# Nanobody variants against orotate phosphoribosyltransferase

The starting design is a nanobody (VHH) that sets all three of its binding loops against orotate phosphoribosyltransferase from Bradymonadales. All structures and outcomes here come from comparing computed models of the complex, and none is measured.

Target sequence: MSSLADLKELILRESVQFGEFTLASGQTSRIYIDIRKSSLHSEGAYLIGQCFWERIQSLCPEAKGVGGLTLGADPLVSATAISAHLDGKRFASIIVRKEAKAHGTQRQIEAPGFINPPDQVVAVDDVVTSGGSTLQAIRALREAGFQVKYALAVVDRNAGAKELLADHHVELHSLFSLDDLCK

Starting design: QVQLVESGGGLVQPGGSLRLSCAASGFTSEYFGDLTLGWFRQAPGQGLEAVAAIYGDPGSTYYADSVKGRFTISRDNSKNTLYLQMNSLRAEDTAVYYCAAQDHSDYVEPGLFEYWGQGTLVTVSS

In silico complex, binder last:
């Protein structure tokens, strides 16, 4: 049985509504997506972790961890690291903070002690639209000295993220596109 | 600590203008620039209404039909500030106005906004 098929079913049940929804562009979307309803679900976290770990082994087997912007990425990085552990591999979960500190604004990386620059990490996010939030996580990881060549999302809404990240030398992959969820 | 603080509310006569400001603290300017920002309002005895929203910079904008052509939303990422210029005000614009922000989507649904200000009262009355 495919973990991806099980995850799609859960996302459609827990995270997706069909209808007419207003976007900040003024356009109407026929689909409303909140992946947190799945990523904070016990089965959803497990399945996302399995799917991300499998994809990383295919795309970037030399990666030593995953990192993403809090809060949406927090369940993703933990779930992926757990799946790696179940597969006998040591793998880091990295939290990228978004809050300002002191006089300047600096992102803060929380990581286990075994991962060291210039180790390669994969950036993760639950839903990407323009890719701006994902790029912020990538920049923070690179500023900490990690190599980032790939990003993974649970859902890509096909709203420019792939092009934006490619301009910054990051290849975006997703478990689902918007079209996948509409079928 | 992340905070949104509105200002610029007050009493104004019909046909008048007000400019609301929303100062954000606890965000970097780069992160603020990636947020979906919105103005919501609540008149007495009514639920929240989405008034205007902006996603990106220079950004896509949304306006409720009741305010199109009269209100303009804008942002200044260098000051971490969101604005609402309200012109040709009417009595039905009387409400508490809230600024709000989210980093997860471009939907205008109030339940998706993570950060909220405390609100500023706008009263349109003779």
């Amino acid at each position: 049985m495919s973990s991806l098929a099980d995850l799609k079913e859960l996302i459609l049940r827990e995270s997706v509504q069909f209808g007419e929804f207003t976007l900040a562009s003024g356009q109407t979307s026929r689909i409303y997506i909140d992946i947190r309803k799945s990523s904070l679900h016990s089965e959803g976290a497990y399945l996302i972790g399995q799917c991300f770990w499998e994809r990383i082994q295919s795309l970037c087997p030399e990666a030593k961890g995953v990192g993403g912007l809090t809060l949406g990425a927090d369940p993703l990085v933990s779930a992926t690291a757990i799946s790696a552990h179940l597969d006998g591999k040591r793998f880091a979960s990295i939290i990228v903070r978004k809050e300002a500190k002191a006089h300047g604004t600096q992102r803060q990386i929380e990581a286990p002690g075994f991962i060291n620059p210039p180790d390669q990490v994969v950036a993760v996010d639950d839903v990407v639209t323009s890719g701006g939030s994902t790029l912020q996580a990538i920049r923070a990881l690179r500023e900490a000295g990690f190599q980032v060549k790939y990003a993974l999302a649970v859902v890509d809404r096909n709203a420019g993220a792939k092009e934006l990240l490619a301009d910054h030398h990051v290849e975006l992959h997703s478990l689902f596109s918007l079209d996948d969820l509409c079928k | 600590q992340v905070q949104l603080v509105e200002s610029g509310g007050g009493l104004v006569q019909p046909g008048g203008s007000l400019r609301l400001s929303c100062a954000a603290s606890g965000f970097t300017s780069e992160y603020f620039g990636d947020l979906t920002l919105g103005w919501f309002r609540q008149a007495p005895g009514q639920g929240l209404e989405a008034v205007a929203a902006i996603y990106g910079d220079p950004g896509s904008t949304y306006y409720a039909d009741s305010v199109k052509g009269r209100f303009t939303i804008s942002r200044d990422n260098s000051k971490n500030t969101l604005y609402l210029q309200m012109n040709s005000l009417r009595a039905e614009d009387t409400a508490v106005y809230y600024c709000a922000a989210q980093d997860h989507s471009d939907y205008v649904e109030p339940g998706l906004f993570e950060y909220w200000g405390q609100g500023t009262l706008v009263t349109v009355s003779s």

Numbering is sequential along each chain, with no antibody scheme. The binder's CDR3 lies along target residues Phe21 to Ala24, reaches the strand around target Tyr32, and forms salt bridges with target Lys98 and Arg157. CDR2 covers the target's Ala24 loop, while CDR1 meets its Lys98 loop and the helix bearing Gly132 and Gln136. Each variant is built on the best design so far, called the template.

## 1. Binder positions 31 and 114

The substitutions are tyrosine 31 to arginine and glutamate 114 to aspartate. Tyr31 rests against target Leu69, Lys98 and Gln136 and hydrogen-bonds to the lysine, with which Glu114 forms a salt bridge.

Carrying both, the modelled complex appears less stable than the template. No reliable pose emerges, but arginine may repel target Lys98, and the shorter aspartate may struggle to reach it.

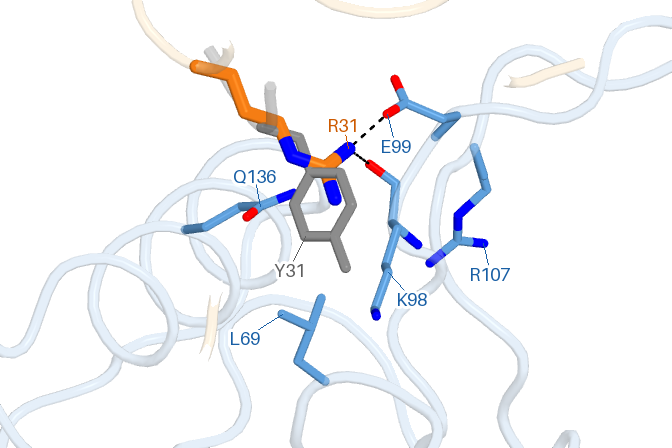
Tyrosine 31 to arginine near target Leu69, Lys98 and Gln136, with the old side chain gray, the new one orange and target residues blue. The close-ups each come from a single predicted structure, whose polar contacts are dashed; the text goes by what most predictions agree on, which may be fewer bonds.

## 2. Binder positions 36 and 115

This variant changes threonine 36 to isoleucine and tyrosine 115 to leucine. Thr36 grazes target Ala24, and Tyr115 hydrogen-bonds to target Lys98.

With these substitutions, the binder is predicted to bind worse. Its placement is uncertain. Leucine's side chain cannot hydrogen-bond, which may contribute.

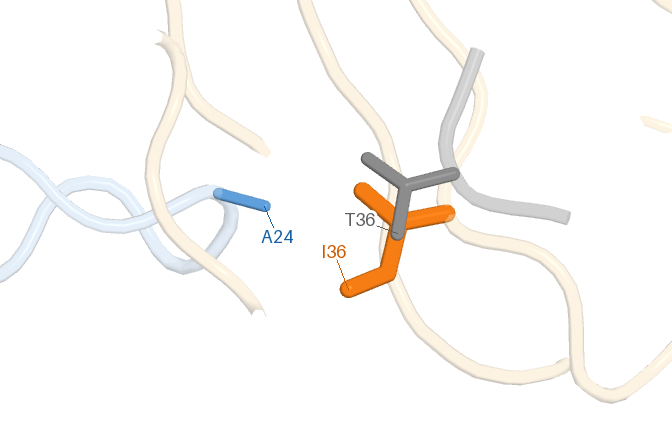
Threonine 36 to isoleucine beside target Ala24.

## 3. Binder positions 31, 34 and 106

Tyrosine 31 to histidine comes with aspartate 34 to asparagine and aspartate 106 to glycine. Tyr31 contacts target Lys98, and Asp34 target Gly132. Asp106 touches target Leu23, shares a backbone hydrogen bond with target Ala24 and pairs with target Arg157.

These substitutions are expected to leave the binder binding far less tightly. The model settles on no clear pose. Glycine removes a salt bridge and may loosen CDR3, though the three effects cannot be separated.

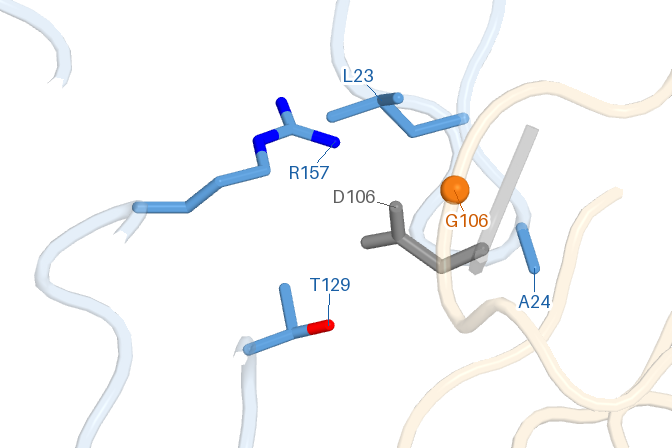
Aspartate 106 to glycine, laid onto the template's pose, near target Leu23, Ala24 and Arg157.

## 4. Binder positions 27 and 62

Phenylalanine 27 to arginine accompanies tyrosine 62 to phenylalanine. Phe27 just brushes target Ala100, while Tyr62 covers target Thr22, Ala24 and Gly26 and bonds backbone to backbone with that alanine.

The predicted consequence is weakened binding. Without a dependable pose the cause is unclear, although losing the Phe27 ring could disturb the shape of CDR1.

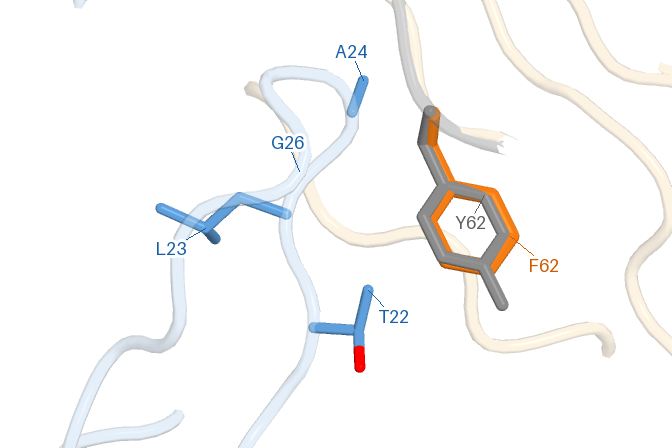
Tyrosine 62 to phenylalanine, laid onto the template's pose, near target Thr22, Ala24 and Gly26.

## 5. Binder positions 31 and 107

The substitutions are tyrosine 31 to isoleucine and tyrosine 107 to phenylalanine. Tyr31 lies against target Lys98. Tyr107 nestles among target Phe21, Leu23, Ile31, Tyr32 and Arg157, hydrogen-bonding to that arginine and to the target backbone at Ile31 and Ile33.

The variant is predicted to bind worse. Its contacts cannot be trusted, but both substitutions remove a hydroxyl, so lost hydrogen bonds are a plausible cause.

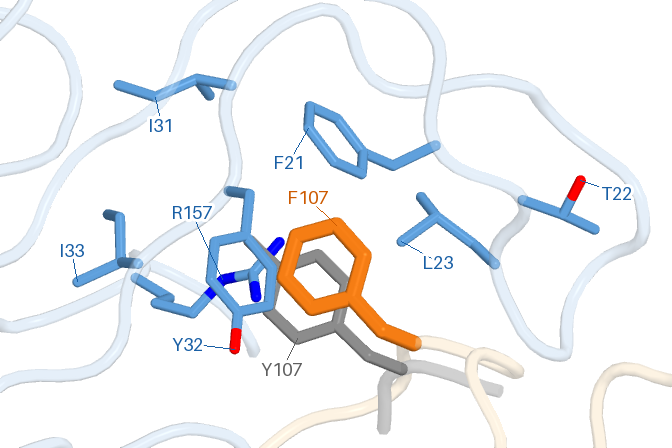
Tyrosine 107 to phenylalanine among target Phe21, Leu23, Ile31, Tyr32 and Ile33.

## 6. Binder positions 60 and 103

This variant changes serine 60 to isoleucine and aspartate 103 to asparagine. Ser60 touches target Ser25, and Asp103 forms a salt bridge with target Lys98.

With this pair, the computed complex appears less stable than the template. The pose is unresolved. Either the lost charge or a branched side chain crowding target Ser25 could be responsible.

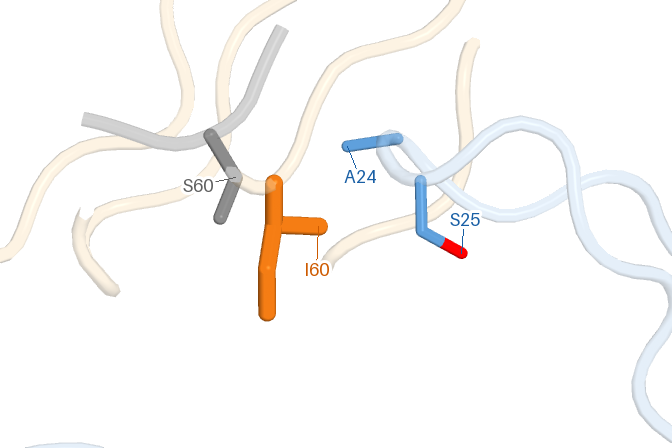
Serine 60 to isoleucine beside target Ala24 and Ser25.

## 7. Binder positions 106 and 107

Aspartate 106 to glycine is paired with tyrosine 107 to threonine. Both original residues contact target Leu23 and Arg157, and the tyrosine also reaches the target's Ile31 to Ile33 strand.

If both are made, the binder is expected to bind worse. No convincing pose remains, perhaps because these small residues supply neither the salt bridge nor the aromatic packing.

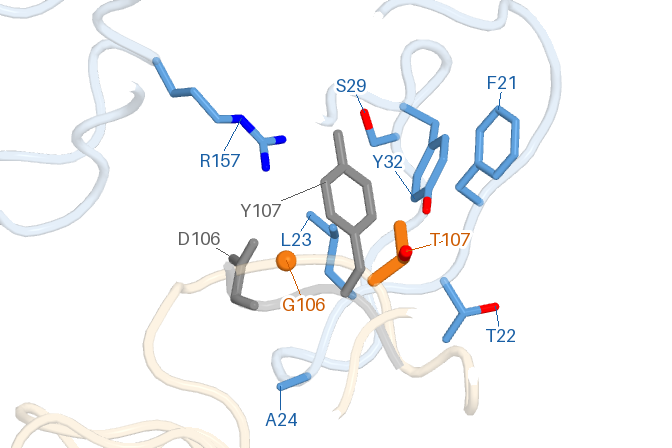
Tyrosine 107 to threonine and aspartate 106 to glycine, laid onto the template's pose, near target Phe21, Leu23, Tyr32 and Arg157.

## 8. Binder positions 29 and 32

The substitutions are serine 29 to phenylalanine and phenylalanine 32 to tyrosine. Neither original residue keeps a consistent contact with the target.

The pair is predicted to leave the binder binding more tightly, and this variant becomes the template. Binder Tyr32 now rests on target Lys98, while Phe29 makes no lasting contact. Binder Thr28 and Tyr31 gain hydrogen bonds from their backbones to target Glu99 and Gln136 respectively, and Tyr31 shifts its packing from that glutamine to the glutamate. Binder Ala53 loses touch with target Ala24, and Tyr55 loses its bond to the backbone of target Ser130. CDR1 seems to settle differently, through either substitution or both.

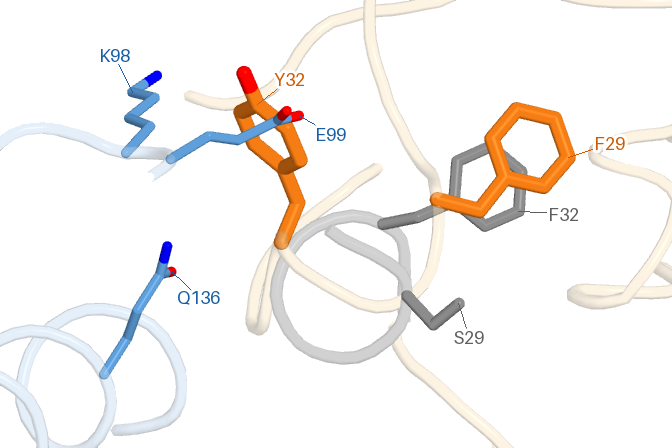
Phenylalanine 32 to tyrosine and serine 29 to phenylalanine, with target Lys98, Glu99 and Gln136.

## 9. Binder positions 31 and 109

Tyrosine 31 to tryptophan comes with glutamate 109 to leucine. Tyr31 lies against target Glu99, and Glu109 against target Phe21.

The computed consequence is strengthened binding, so both are carried forward. Trp31 extends its packing to target Ala100, Leu109 adds target Tyr32, and binder Val108 meets target Leu23, although Thr28 loses its bond to target Glu99. A larger ring and a nonpolar partner for two target aromatics may each help.

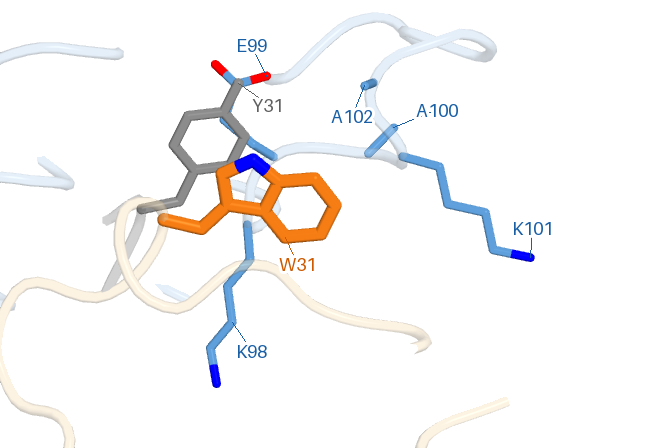
Tyrosine 31 to tryptophan beside target Lys98, Glu99 and Ala100.

## 10. Binder positions 34 and 104

This variant changes aspartate 34 to histidine and histidine 104 to serine. In the template, Asp34 hydrogen-bonds to target Ser130 and Ser133, including the latter's backbone, and touches target Gly132. His104 skims target Arg36.

The variant binds worse in the prediction. His34 touches target Ser133 without those hydrogen bonds, and Ser104 stays marginal. New contacts from binder Trp31 to target Gln136 and binder Tyr55 to target Thr129 apparently do not compensate. Aspartate probably suits the start of this helix, where backbone amides welcome a negative charge.

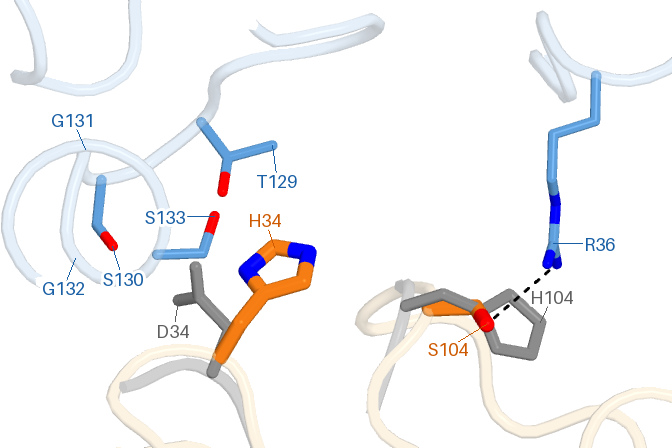
Aspartate 34 to histidine and histidine 104 to serine, with target Arg36, Ser130 and Ser133.

## 11. Binder positions 34 and 112

The substitutions are aspartate 34 to serine and leucine 112 to tyrosine. Asp34 bonds to target Ser130 and Ser133, and Leu112 leans on target Tyr32.

Carrying them, the modelled complex appears far less stable than the template. Ser34 still bonds to target Ser133 but loses target Ser130 and Gly132. Tyr112 keeps its packing and adds a bond to the backbone of target Ile33, and binder Asp106 meets target Leu23. The missing carboxylate is again a suspect, though the bulk of Tyr112 may also cost.

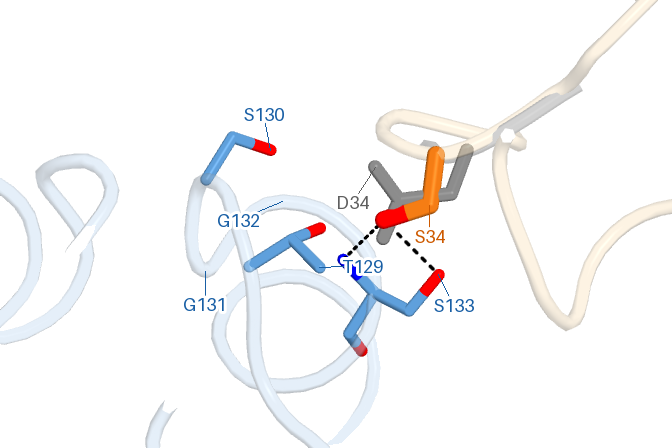
Aspartate 34 to serine beside target Ser130, Gly132 and Ser133.

## 12. Binder positions 33 and 55

Glycine 33 to asparagine accompanies tyrosine 55 to phenylalanine. The Gly33 backbone bonds to target Gln136. Tyr55 touches target Ala24 and Ser130, hydrogen-bonding to the serine.

With both made, the binder is predicted to bind about equally well, and the template stays. Asn33 touches target Gly132 and bonds to its backbone, while Phe55 makes only glancing contacts. Gain and loss may cancel, or both may be minor.

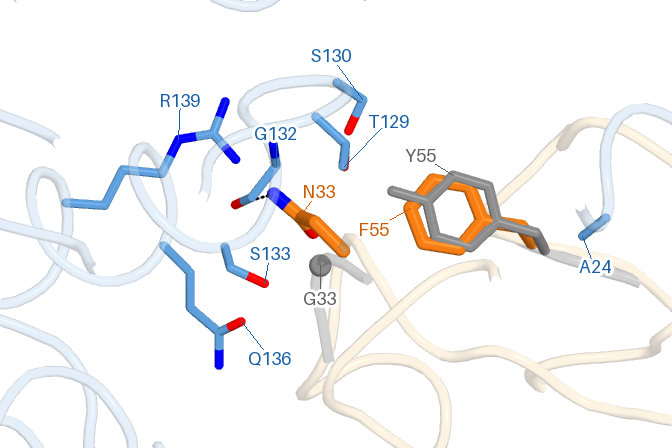
Glycine 33 to asparagine and tyrosine 55 to phenylalanine, with target Ala24, Ser130, Gly132 and Gln136.

## 13. Binder positions 33 and 107

Glycine 33 to isoleucine is paired with tyrosine 107 to serine. Gly33 bonds to target Gln136, and Tyr107 sits among target Phe21, Leu23, Ile31, Tyr32 and Arg157.

This is expected to leave the binder binding far less tightly. The binder cannot be placed reliably. Serine probably leaves the tyrosine's pocket empty, and isoleucine may also strain CDR1.

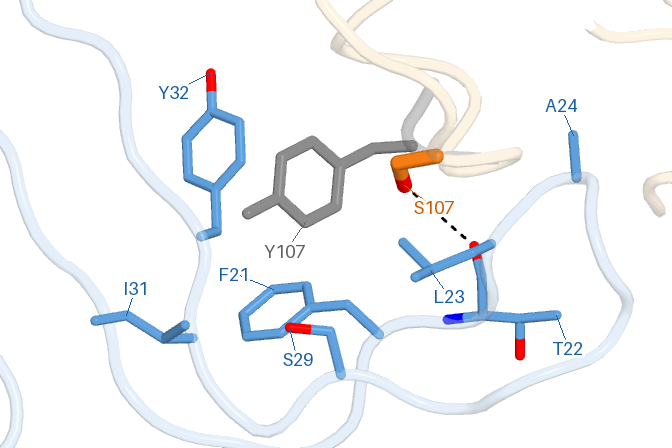
Tyrosine 107 to serine among target Phe21, Leu23, Ile31 and Tyr32.

## 14. Binder positions 61 and 62

The substitutions are threonine 61 to isoleucine and tyrosine 62 to arginine. Both original residues share backbone hydrogen bonds with target Ala24, and Tyr62 covers target Thr22, Ala24 and Gly26.

The modelled consequence is weakened binding. Arg62 keeps the tyrosine's contacts, but Ile61 loses the backbone bond. That loss may matter, or the flexible arginine may cover the loop less well than a ring.

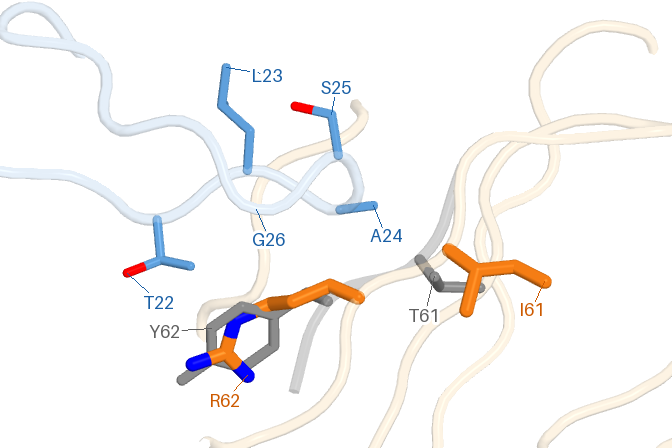
Tyrosine 62 to arginine and threonine 61 to isoleucine along target Thr22 to Gly26.

## 15. Binder positions 62 and 106

Tyrosine 62 to leucine comes with aspartate 106 to valine. Both original residues bond to the backbone of target Ala24, and Asp106 pairs with target Arg157.

The variant is predicted to bind far worse. Val106 keeps its backbone bond and touches target Thr129, but the salt bridge is gone. Leu62 still covers the loop, yet it and binder Thr61 lose their backbone bonds. Binder Val108 loses packing against target Thr22 and Leu23. The grip on this stretch seems to loosen, despite a new bond from binder Tyr107 to target Arg157.

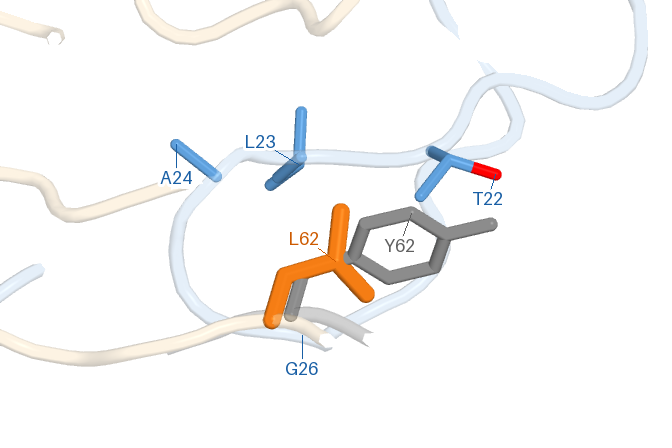
Tyrosine 62 to leucine near target Thr22, Ala24 and Gly26.

## 16. Binder positions 31, 57 and 60

This variant changes tryptophan 31 to tyrosine, aspartate 57 to asparagine and serine 60 to tyrosine. Trp31 lies on target Glu99 and Ala100, Asp57 has no regular partner, and Ser60 touches target Ser25.

Carrying all three, the computed complex appears about as stable as the template, which is retained. Tyr31 gives up target Ala100, Asn57 stays unengaged, and Tyr60 keeps target Ser25. Binder Thr28 regains its bond to target Glu99 while Thr61 loses its bond to target Ala24, possibly an even trade.

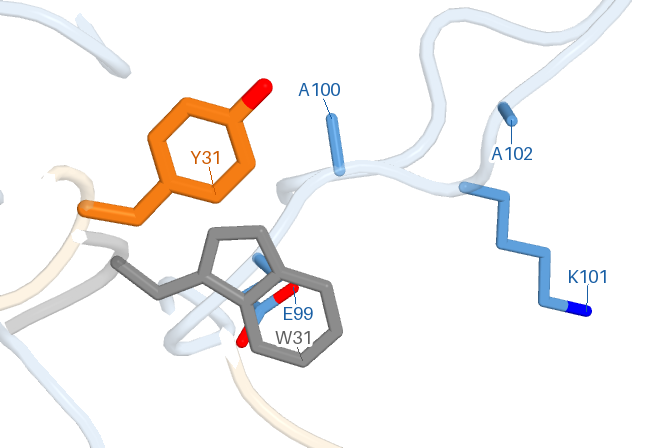
Tryptophan 31 to tyrosine beside target Glu99 and Ala100.

## 17. Binder positions 60, 62 and 104

The substitutions are serine 60 to methionine, tyrosine 62 to isoleucine and histidine 104 to lysine. Ser60 and Tyr62 cover the target's Ala24 loop, and His104 grazes target Arg36.

If these are made, the binder is expected to bind worse. Met60 keeps target Ser25, and Lys104 gains salt bridges with target Asp125 and Asp126. However, binder Thr61 and Ile62 lose their bonds to target Ala24, Ile62 and Val108 their packing against target Thr22, and Tyr107 its bond to target Ile33. These losses likely outweigh the new charge pairs.

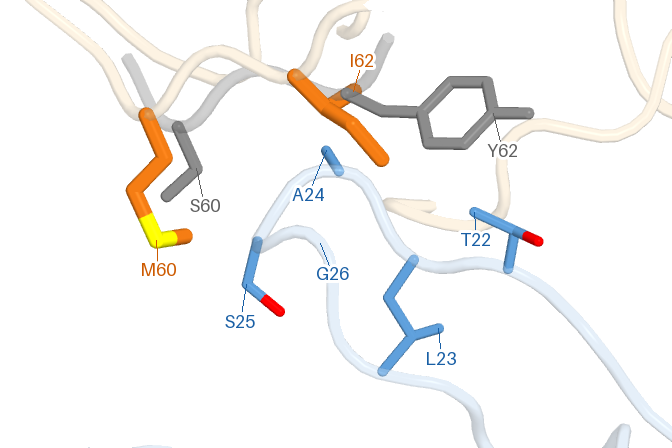
Tyrosine 62 to isoleucine and serine 60 to methionine along target Thr22 to Gly26.

## 18. Binder positions 31, 57 and 60

Tryptophan 31 to tyrosine and aspartate 57 to asparagine now come with serine 60 to glycine. Trp31 contacts target Glu99 and Ala100, Ser60 contacts target Ser25, and Asp57 has no steady partner.

The set is predicted to leave the binder binding more tightly, and it becomes the template. Tyr31 keeps target Glu99, Asn57 remains unengaged, and Gly60 only brushes target Ala24 and Ser25. Binder Thr28 bonds to target Glu99, and Ala53 meets target Ala24 again. Variant 16 differs only at position 60, so glycine is favored over tyrosine there, perhaps because it lets CDR2 sit closer and keep the Thr61 backbone bond.

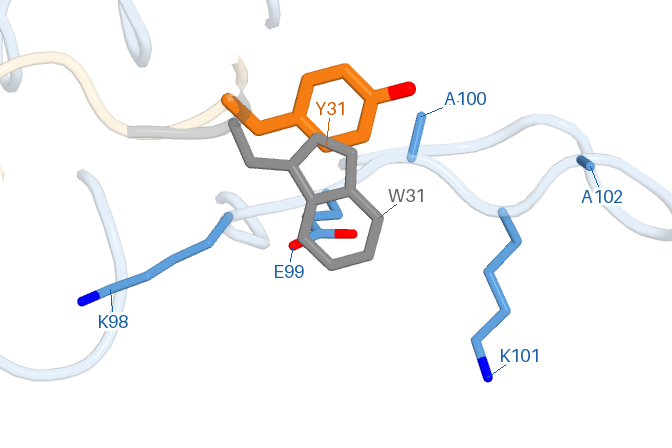
Tryptophan 31 to tyrosine near target Lys98, Glu99 and Ala100.

## The best design and what the target favors

Variant 18 is the best overall and is predicted to bind far better than the start, with moderate confidence in its modelled interface. It carries serine 29 to phenylalanine, phenylalanine 32 to tyrosine, aspartate 57 to asparagine, serine 60 to glycine and glutamate 109 to leucine.

Final design: QVQLVESGGGLVQPGGSLRLSCAASGFTFEYYGDLTLGWFRQAPGQGLEAVAAIYGNPGGTYYADSVKGRFTISRDNSKNTLYLQMNSLRAEDTAVYYCAAQDHSDYVLPGLFEYWGQGTLVTVSS

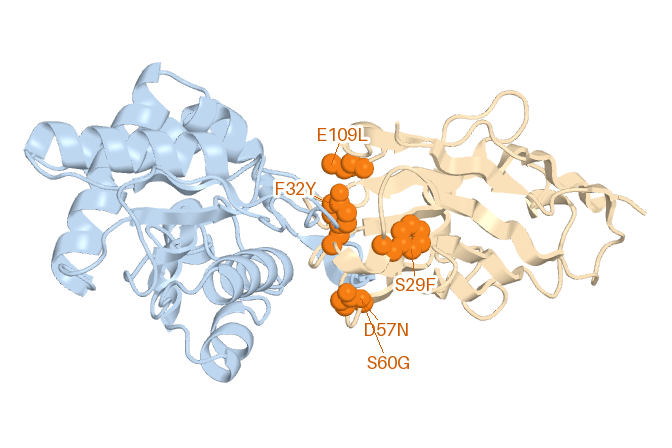
The final complex, with the target pale blue, the binder pale orange and side chains that differ from the start as orange spheres.

Because the substitutions come in groups, preferences at single positions are largely inferred. The predictions favor a close backbone fit to target Thr22 and Ala24 through binder positions 61, 62, 106 and 108, with tyrosine at 62 and glycine nearby at 60. They favor binder Tyr107 in the pocket by target Phe21 and Leu23, and three binder acids: Asp34 at target Ser130 and Ser133, Asp103 at target Lys98, and Asp106 at target Arg157. Aromatic residues at binder positions 31 and 32 suit the target's Lys98 loop, and leucines at 109 and 112 suit target Tyr32.

The predictions disfavor neutralizing those acids, replacing binder Tyr62 or Tyr107, and gaining salt bridges at the expense of the backbone bonds to target Ala24.